# Side-chain replacements in a minibinder against A-type ATP synthase subunit E

The target is A-type ATP synthase subunit E from Thermoplasmata.

Target sequence: MSLDKLVAQIEEDANREIDRIIGEAKAEVEKKIKEAEKEAKKEGSLLLQRAEREFENLRRSELSRVQHEVRMDVLKKKEEIINECFSKAMERFRKLSGKEYVGFVKPLVEKSIKEVGKNCVILPSREEDKRLAKELGLSVSDEMVKATGGVVVKSKDGRVTIDNTFEGMLKRMESEIRERVGGLLFMEM

Starting binder sequence: MLKKIKKKAKKELKKVKKPYLDNIKEAYEEFQKEFDELEDSDGDSDEVKEKFKKLAKSFLKDLEAGKPADEKIVFYMLMEEFMKYAE

In silico complex, binder last:
């Protein structure tokens, strides 16, 4: 074996050992890169899933707020309409006059007489009430009540007062009538 | 007579009530149906929000259009209730 062949074999063995060491280092780096990529994908997927849940929760919360606002707007409008209806109805009662008005109020006064007696005093809201009281043989107060219509009836001793004004009657019935109006006009929504 | 006034109020209320109430009943049912459908929808948040606003606006407009009949209905209901008090 020549000296040149021995040297060449030693160099070849050294080069193979260098290539093996470099190859193992490259394989280890590739493995670590692939593991890091897998971890990054897993972390990215979890972050995306969490973000998606958070956006869905925010979406539901925003929609719930809008739904509530719509429901409140509808309720406010219903109340506005009902209030306007009562106001307009009272305007129509104010415009009742003559025989129609007396025909409406006279039964109310007659009922009150049954309760407090004929020696009662009528507090009128209108001139027609004064004439009606005269026709029924009742005393009329100089004090007028401020009302759309109807009368106040007081017993002789002043201990019993019956408010038969349109406003007084409406106030006593308001809760029940509002419920009926809402149910009738808006199907109890 | 009380009976005559009460009968007139019932007659006038019935005349106004039926055709108007049938229409408003349908508007309420349609509003409720569309509201429930939007509530369950999976659409874009801004799009669904705008649809809720449009539905509300349309329904409020329907309610407003009914006011002349509502006013008559309430007047005759009050007339009937006041006369019941006189009985």
């Amino acid at each position: 074996m020549s000296l040149d062949k021995l040297v060449a074999q030693i160099e070849e063995d050294a080069n193979r050992e260098i290539d093996r060491i470099i190859g193992e280092a490259k394989a280890e780096v590739e493995k670590k890169i692939k593991e890091a990529e897998k971890e990054a994908k897993k972390e990215g997927s979890l972050l995306l899933q969490r973000a998606e849940r958070e956006f869905e929760n925010l979406r539901r919360s925003e929609l719930s707020r809008v739904q509530h606002e719509v429901r409140m707007d509808v309720l406010k409008k219903k109340e506005e309409i009902i209030n306007e209806c009562f106001s307009k109805a009272m305007e129509r009662f104010r415009k009742l006059s003559g025989k129609e008005y007396v025909g409406f109020v006279k039964p109310l006064v007659e009922k009150s007489i049954k309760e407090v007696g004929k020696n009662c005093v009528i507090l009128p809201s209108r001139e027609e009430d004064k004439r009606l009281a005269k026709e029924l043989g009742l005393s009329v107060s100089d004090e007028m009540v401020k009302a759309t219509g109807g009368v106040v009836v007081k017993s002789k001793d002043g201990r019993v007062t019956i408010d038969n004004t349109f406003e007084g009657m409406l106030k006593r019935m308001e809760s029940e009538i509002r419920e009926r109006v809402g149910g009738l006009l808006f199907m109890e929504m | 007579m009380l009976k005559k006034i009460k009968k007139k109020a019932k007659k006038e209320l019935k005349k106004v009530k039926k055709p108007y109430l049938d229409n408003i009943k349908e508007a309420y049912e349609e509003f409720q149906k569309e509201f429930d459908e939007l509530e369950d929808s999976d659409g874009d948040s801004d799009e669904v929000k705008e649809k809720f606003k449009k539905l509300a606006k349309s329904f409020l407009k329907d309610l407003e259009a009914g006011k002349p009949a509502d006013e008559k209905i309430v007047f005759y209901m009050l007339m009937e209730e006041f006369m019941k008090y006189a009985e």

All structures and binding effects described here are computed predictions, not measurements.

## The binder's first helix

Lys25Leu replaces a first-helix lysine that lies against target Met187. Predicted affinity decreases sharply relative to the starting design, which remains the incumbent. Leu25 makes no stable target contact, suggesting that this position needs the reach of lysine's longer side chain.

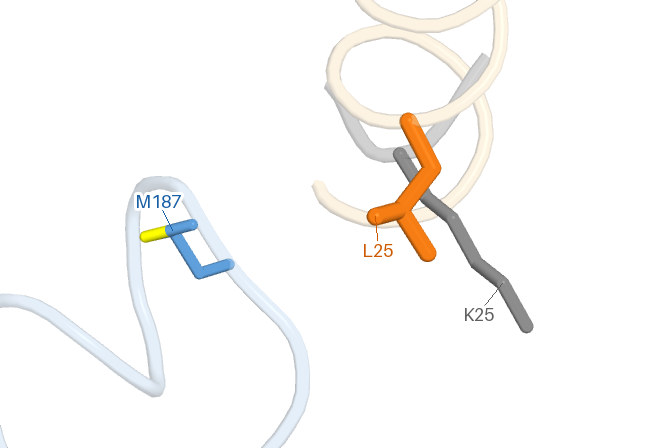
Lys25Leu beside target Met187, with the old side chain in gray, the new one in orange and target residues in blue. Here and below, any dashes link polar atoms that lie close in one sampled model; the discussion ignores those that don't recur across predictions.

Ile5Leu alters a residue near the binder's N terminus that rests on target Gly103 and Phe104. The mutant is a better predicted binder and becomes the incumbent. Leu5 has the same partners, so the contacts do not explain the gain, although leucine's different branching and higher helix propensity may contribute.

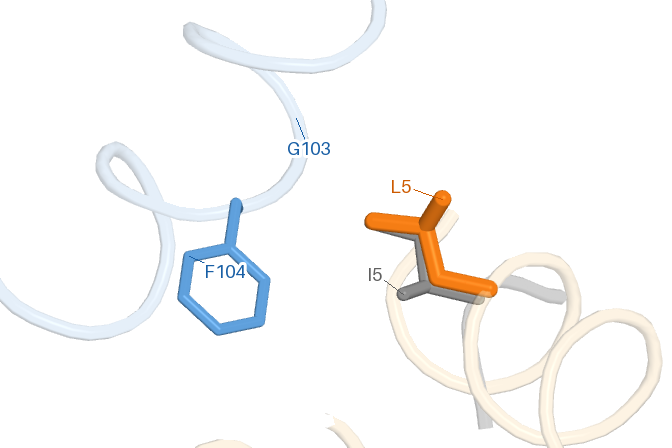
Ile5Leu with target Gly103 and Phe104.

Tyr20Met removes a binder tyrosine that packs against target Leu185 and hydrogen-bonds to its backbone. The replacement is predicted to be strongly deleterious and is discarded. No reliable binding arrangement emerges, plausibly because methionine supplies neither the ring nor the hydroxyl.

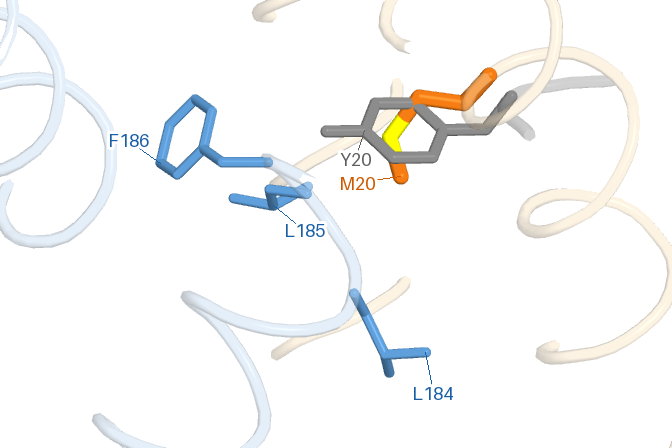
Tyr20Met with target Leu184, Leu185 and Phe186.

## The surface around target Cys85

In the binder's second helix, Glu71Asn shortens a residue that contacts target Cys85 and Lys88 and sits near the like-charged Glu84. The change is expected to reduce affinity and is dropped. Asn71 retains only Lys88, while binder Asp70 and Ile73 lose target Leu185, despite new contacts elsewhere. Glutamate's length and its charge beside Lys88 may outweigh any repulsion from Glu84.

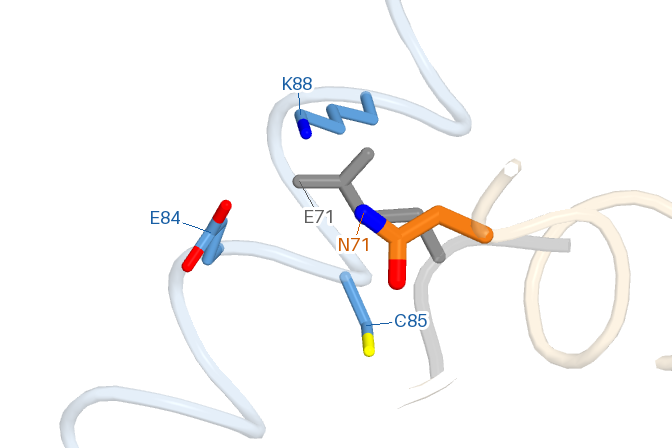
Glu71Asn with target Glu84, Cys85 and Lys88.

Val74Tyr enlarges a binder residue nestled among target Cys85, Phe86 and Val181. This mutant is a poorer predicted binder than the incumbent and is not retained. Tyr74 keeps Cys85 but trades Phe86 and Val181 for Lys88 and Ala89, and binder Tyr20 loses its hydrogen bond to target Leu185. The ring is probably too large for the valine's site.

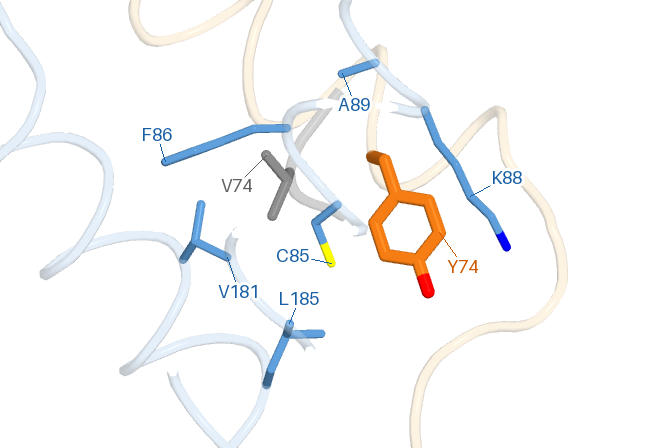
Val74Tyr with target Cys85, Phe86, Lys88, Ala89 and Val181.

Asp70His exchanges an acidic binder residue that touches target Ile81 and Leu185. The effect is predicted to be neutral, so the incumbent stands. His70 preserves both contacts and adds target Cys85, suggesting that the negative charge is dispensable here.

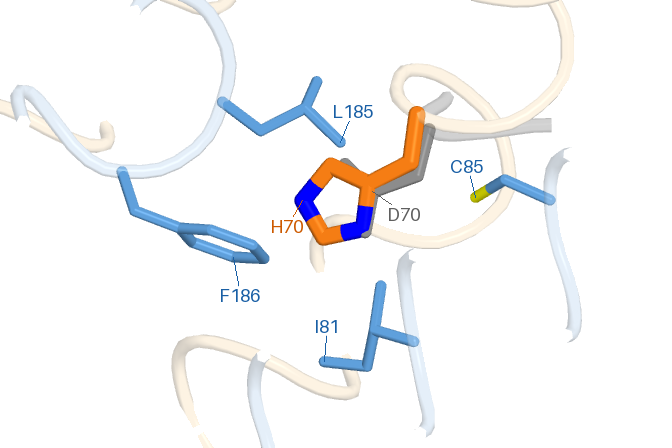
Asp70His with target Ile81, Cys85, Leu185 and Phe186.

## Along the target's long helix

Leu21Ile and Ser45Trp are combined. Binder Leu21 has no persistent target contact in the incumbent, and Ser45, in the second helix, only grazes target Arg59, Glu62 and Leu63. Predicted affinity is essentially unchanged, and neither replacement is kept. Ile21 also lacks a stable partner, whereas Trp45 lies across target Phe55, Leu58, Arg59 and Glu62. Binder Lys17 and Tyr20 lose packing against target Leu184 and Leu185, respectively, which may offset the added contacts.

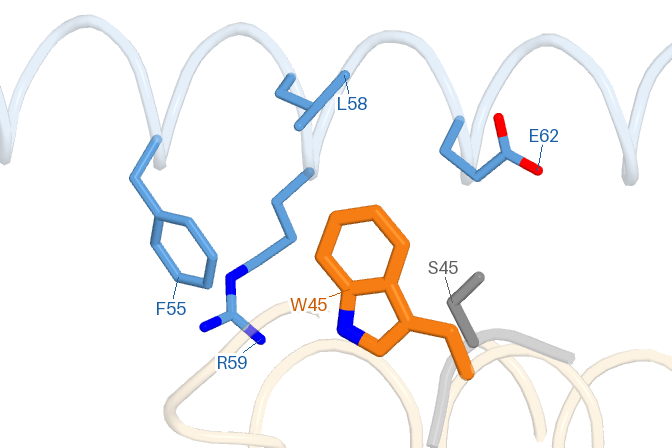
Ser45Trp with target Phe55, Leu58, Arg59 and Glu62.

Phe59Met replaces a second-helix ring that sits against target Val74. Predicted affinity decreases, and the incumbent is unchanged. Met59 still reaches that valine, so its contacts offer little explanation; a rigid ring may support the local packing better than a flexible chain.

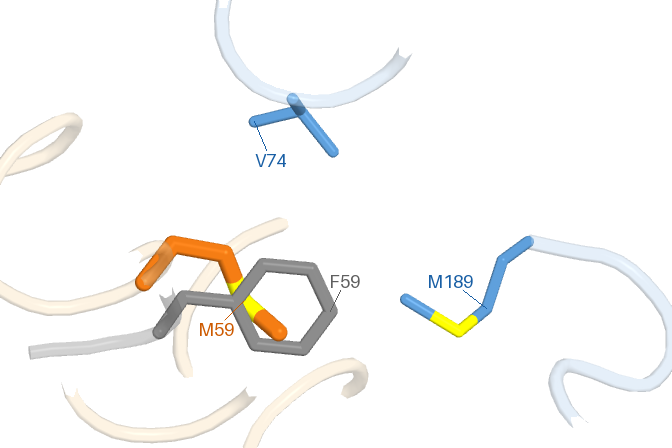
Phe59Met with target Val74 and Met189.

The next mutant pairs Lys8Ala with Leu63Phe. Binder Lys8 forms a salt bridge with target Glu100, and binder Leu63 contacts target Phe186. The pair is expected to reduce affinity greatly and is set aside. The complex cannot be modelled with confidence; the lost salt bridge, crowding by the larger ring, or both could be responsible.

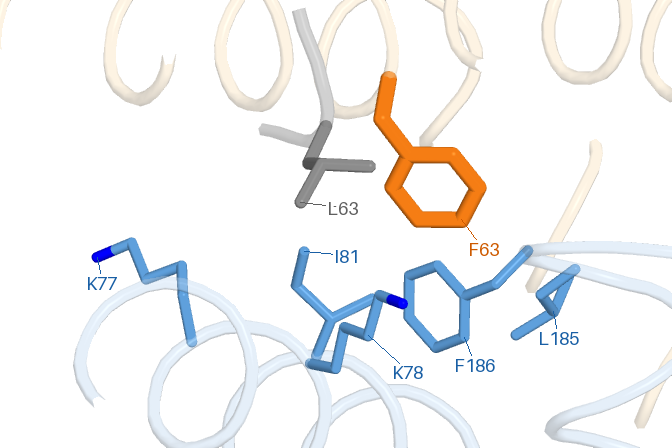
Leu63Phe with target Lys77, Lys78, Ile81, Leu185 and Phe186.

## The surfaces around target Phe93, Met173 and Leu185

Phe75Tyr and Tyr85Gln alter two second-helix aromatics. Phe75 packs against target Ala89, Arg92 and Phe93. Tyr85 contacts target Met169, Arg172 and Met173, with a hydrogen bond to Arg172 and a backbone hydrogen bond involving Lys111. Together the replacements are predicted to be neutral, and they are not adopted. Tyr75 keeps the same partners, and Gln85 retains the hydrogen bonds and methionine contacts, which may explain the tolerance.

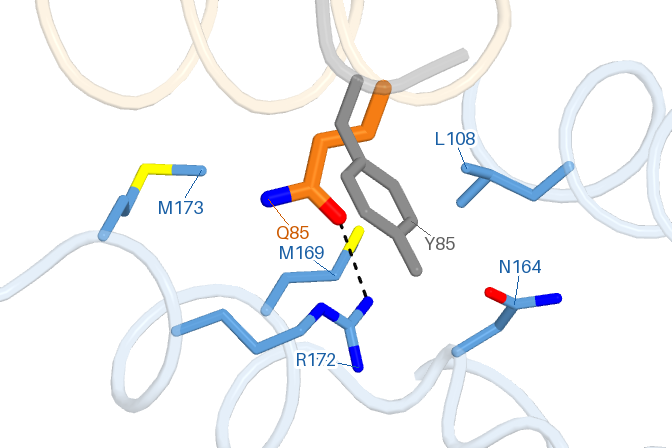
Tyr85Gln with target Leu108, Met169, Arg172 and Met173.

Phe52Gln accompanies Ala86Phe. Binder Phe52 covers target Val66, Gln67 and Val70, while Ala86, near the binder's C terminus, fits against target Pro107 and Leu108. The result is a far poorer predicted binder, and the incumbent holds. With no dependable model of the complex, the loss of nonpolar packing at position 52 cannot be separated from possible crowding at 86.

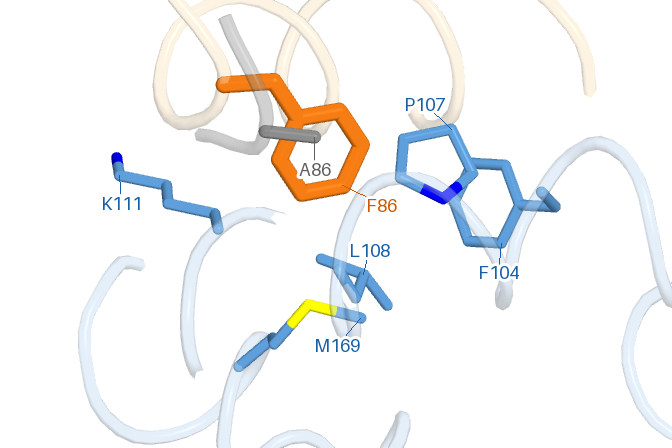
Ala86Phe with target Phe104, Pro107, Leu108, Lys111 and Met169.

Asp42Ser and Leu78His change a binder loop residue that skims target Arg59 and a second-helix leucine surrounded by target Phe86, Phe93 and Ile177. Predicted affinity decreases steeply, so both are discarded. The binder's placement becomes uncertain. Burying a polar histidine among nonpolar groups is the likelier cause, though neither replacement is tested alone.

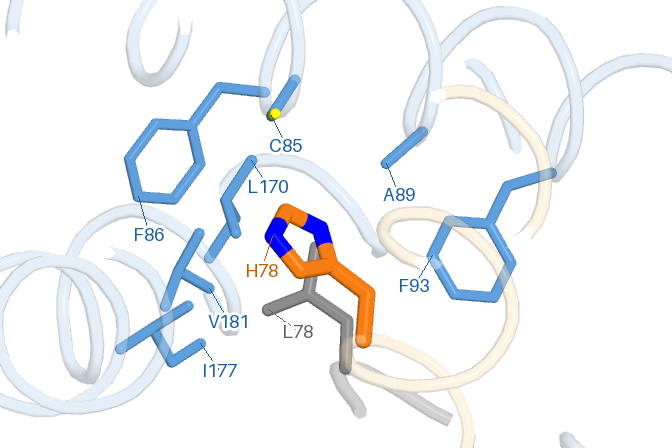
Leu78His with target Phe86, Ala89, Phe93, Ile177 and Val181.

Tyr28Trp is paired with Phe75Asp. First-helix Tyr28 lightly touches target Lys78 and Phe186, and binder Phe75 rests on target Ala89, Arg92 and Phe93. The combination is predicted to be highly deleterious and is not kept. No convincing complex results. Aspartate could in principle pair with Arg92, but it probably leaves Ala89 and Phe93 poorly covered; the bulkier Trp28 may also contribute.

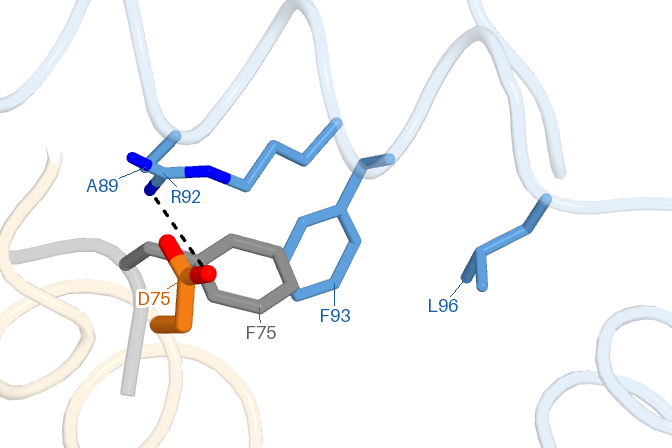
Phe75Asp with target Ala89, Arg92, Phe93 and Leu96.

Ile73Val trims a methylene group from a second-helix residue that contacts target Leu184 and Leu185. This is expected to reduce affinity substantially, leaving the incumbent in place. Val73 touches the same leucines, so the contacts do not account for so large a loss, although looser packing is possible.

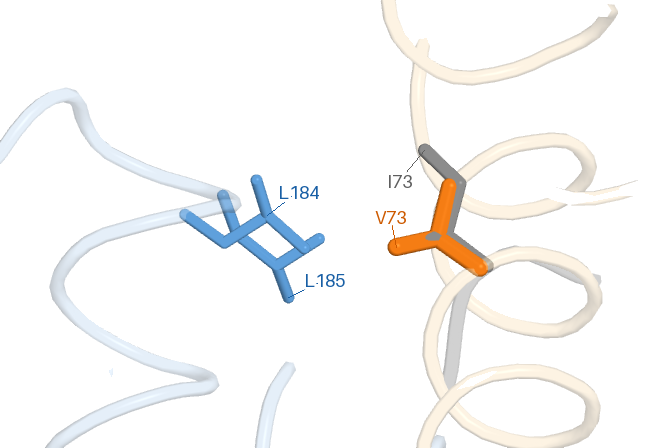
Ile73Val with target Leu184 and Leu185.

Tyr20Gly with Phe75Tyr removes the binder side chain that packs and hydrogen-bonds at target Leu185, and adds a hydroxyl to the ring facing target Ala89, Arg92 and Phe93. The mutant is a much poorer predicted binder and is rejected. Tyr75 maintains its partners, but Gly20 has no lasting contact, and binder Ile73 loses target Leu185. Given the Tyr20Met result, removal of Tyr20 is the probable cause, perhaps compounded by glycine's low helix propensity.

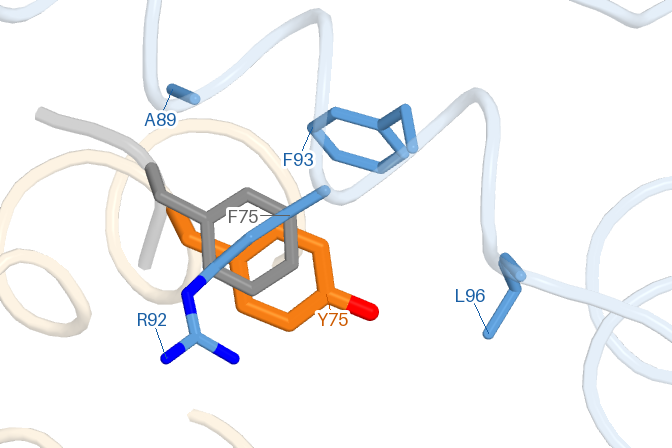
Phe75Tyr, in the mutant also carrying Tyr20Gly, with target Ala89, Arg92, Phe93 and Leu96.

Gln32Glu with Phe75Tyr changes a first-helix glutamine that has no regular target partner, along with the ring on target Ala89, Arg92 and Phe93. The pair is expected to enhance affinity, and this mutant becomes the incumbent. Glu32 likewise has no regular partner, Tyr75 keeps the same neighbors, and binder Lys49 gains contact with target Leu63. These small differences do not clearly explain the gain, and neither replacement can be credited alone.

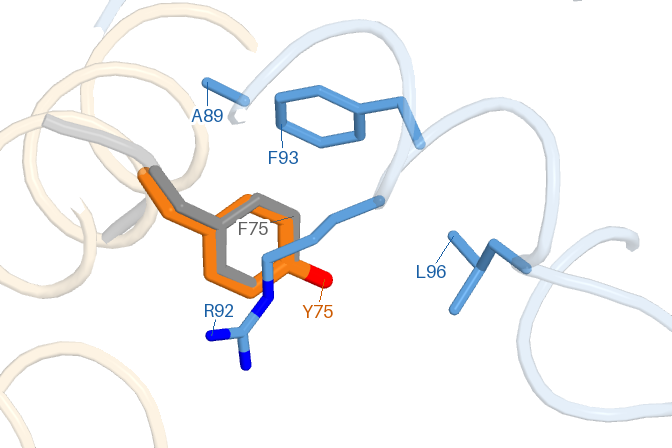
Phe75Tyr, in the mutant also carrying Gln32Glu, with target Ala89, Arg92, Phe93 and Leu96.

## The complete interface

The best design carries Ile5Leu, Gln32Glu and Phe75Tyr. It is a far better predicted binder than the starting design, and its interface is modelled with confidence.

Final binder sequence: MLKKLKKKAKKELKKVKKPYLDNIKEAYEEFEKEFDELEDSDGDSDEVKEKFKKLAKSFLKDLEAGKPADEKIVYYMLMEEFMKYAE

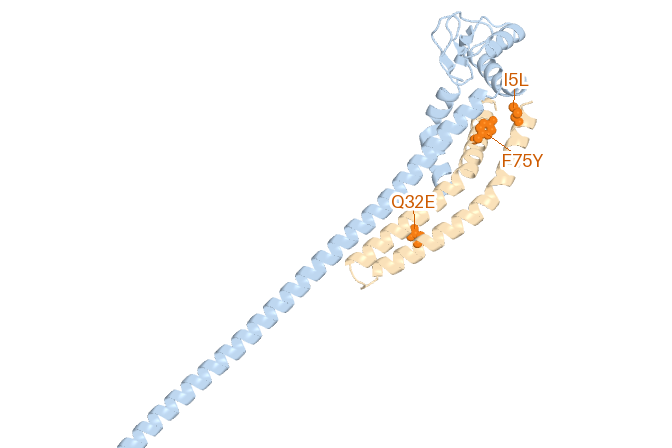
The final complex, with the target in pale blue, the binder in pale orange and the side chains that differ from the start as orange spheres.

The predictions favor closely fitted nonpolar side chains along the binder's second helix: Phe59 against target Val74, Ile73 against target Leu184 and Leu185, and a compact valine at binder position 74 beside target Phe86 and Val181. In the first helix, they favor Leu5 against target Phe104, Tyr20 with its hydrogen bond to target Leu185, and a long lysine at position 25 reaching target Met187.

Evidence from paired replacements is less direct, but is consistent with keeping binder Phe52, Leu63 and Leu78, a small residue at 86 and an aromatic ring at 75, where tyrosine is favored in combination with Glu32. Untested features of the modelled interface include binder Phe82 in a cluster of target phenylalanines and methionines, and salt bridges from binder Lys49, Glu64, Lys67 and Glu81 to target Glu62, Lys77, Glu84 and Arg180, respectively.

Binder positions 45, 70 and 85 appear more tolerant, although added contacts at 45 and 70 bring no predicted gain. The predictions argue against shortening binder residues 25, 71 or 73, removing the rings at 20 or 59, placing a bulky ring at 74 and, more tentatively, putting polar groups into the target's nonpolar surface around Phe93.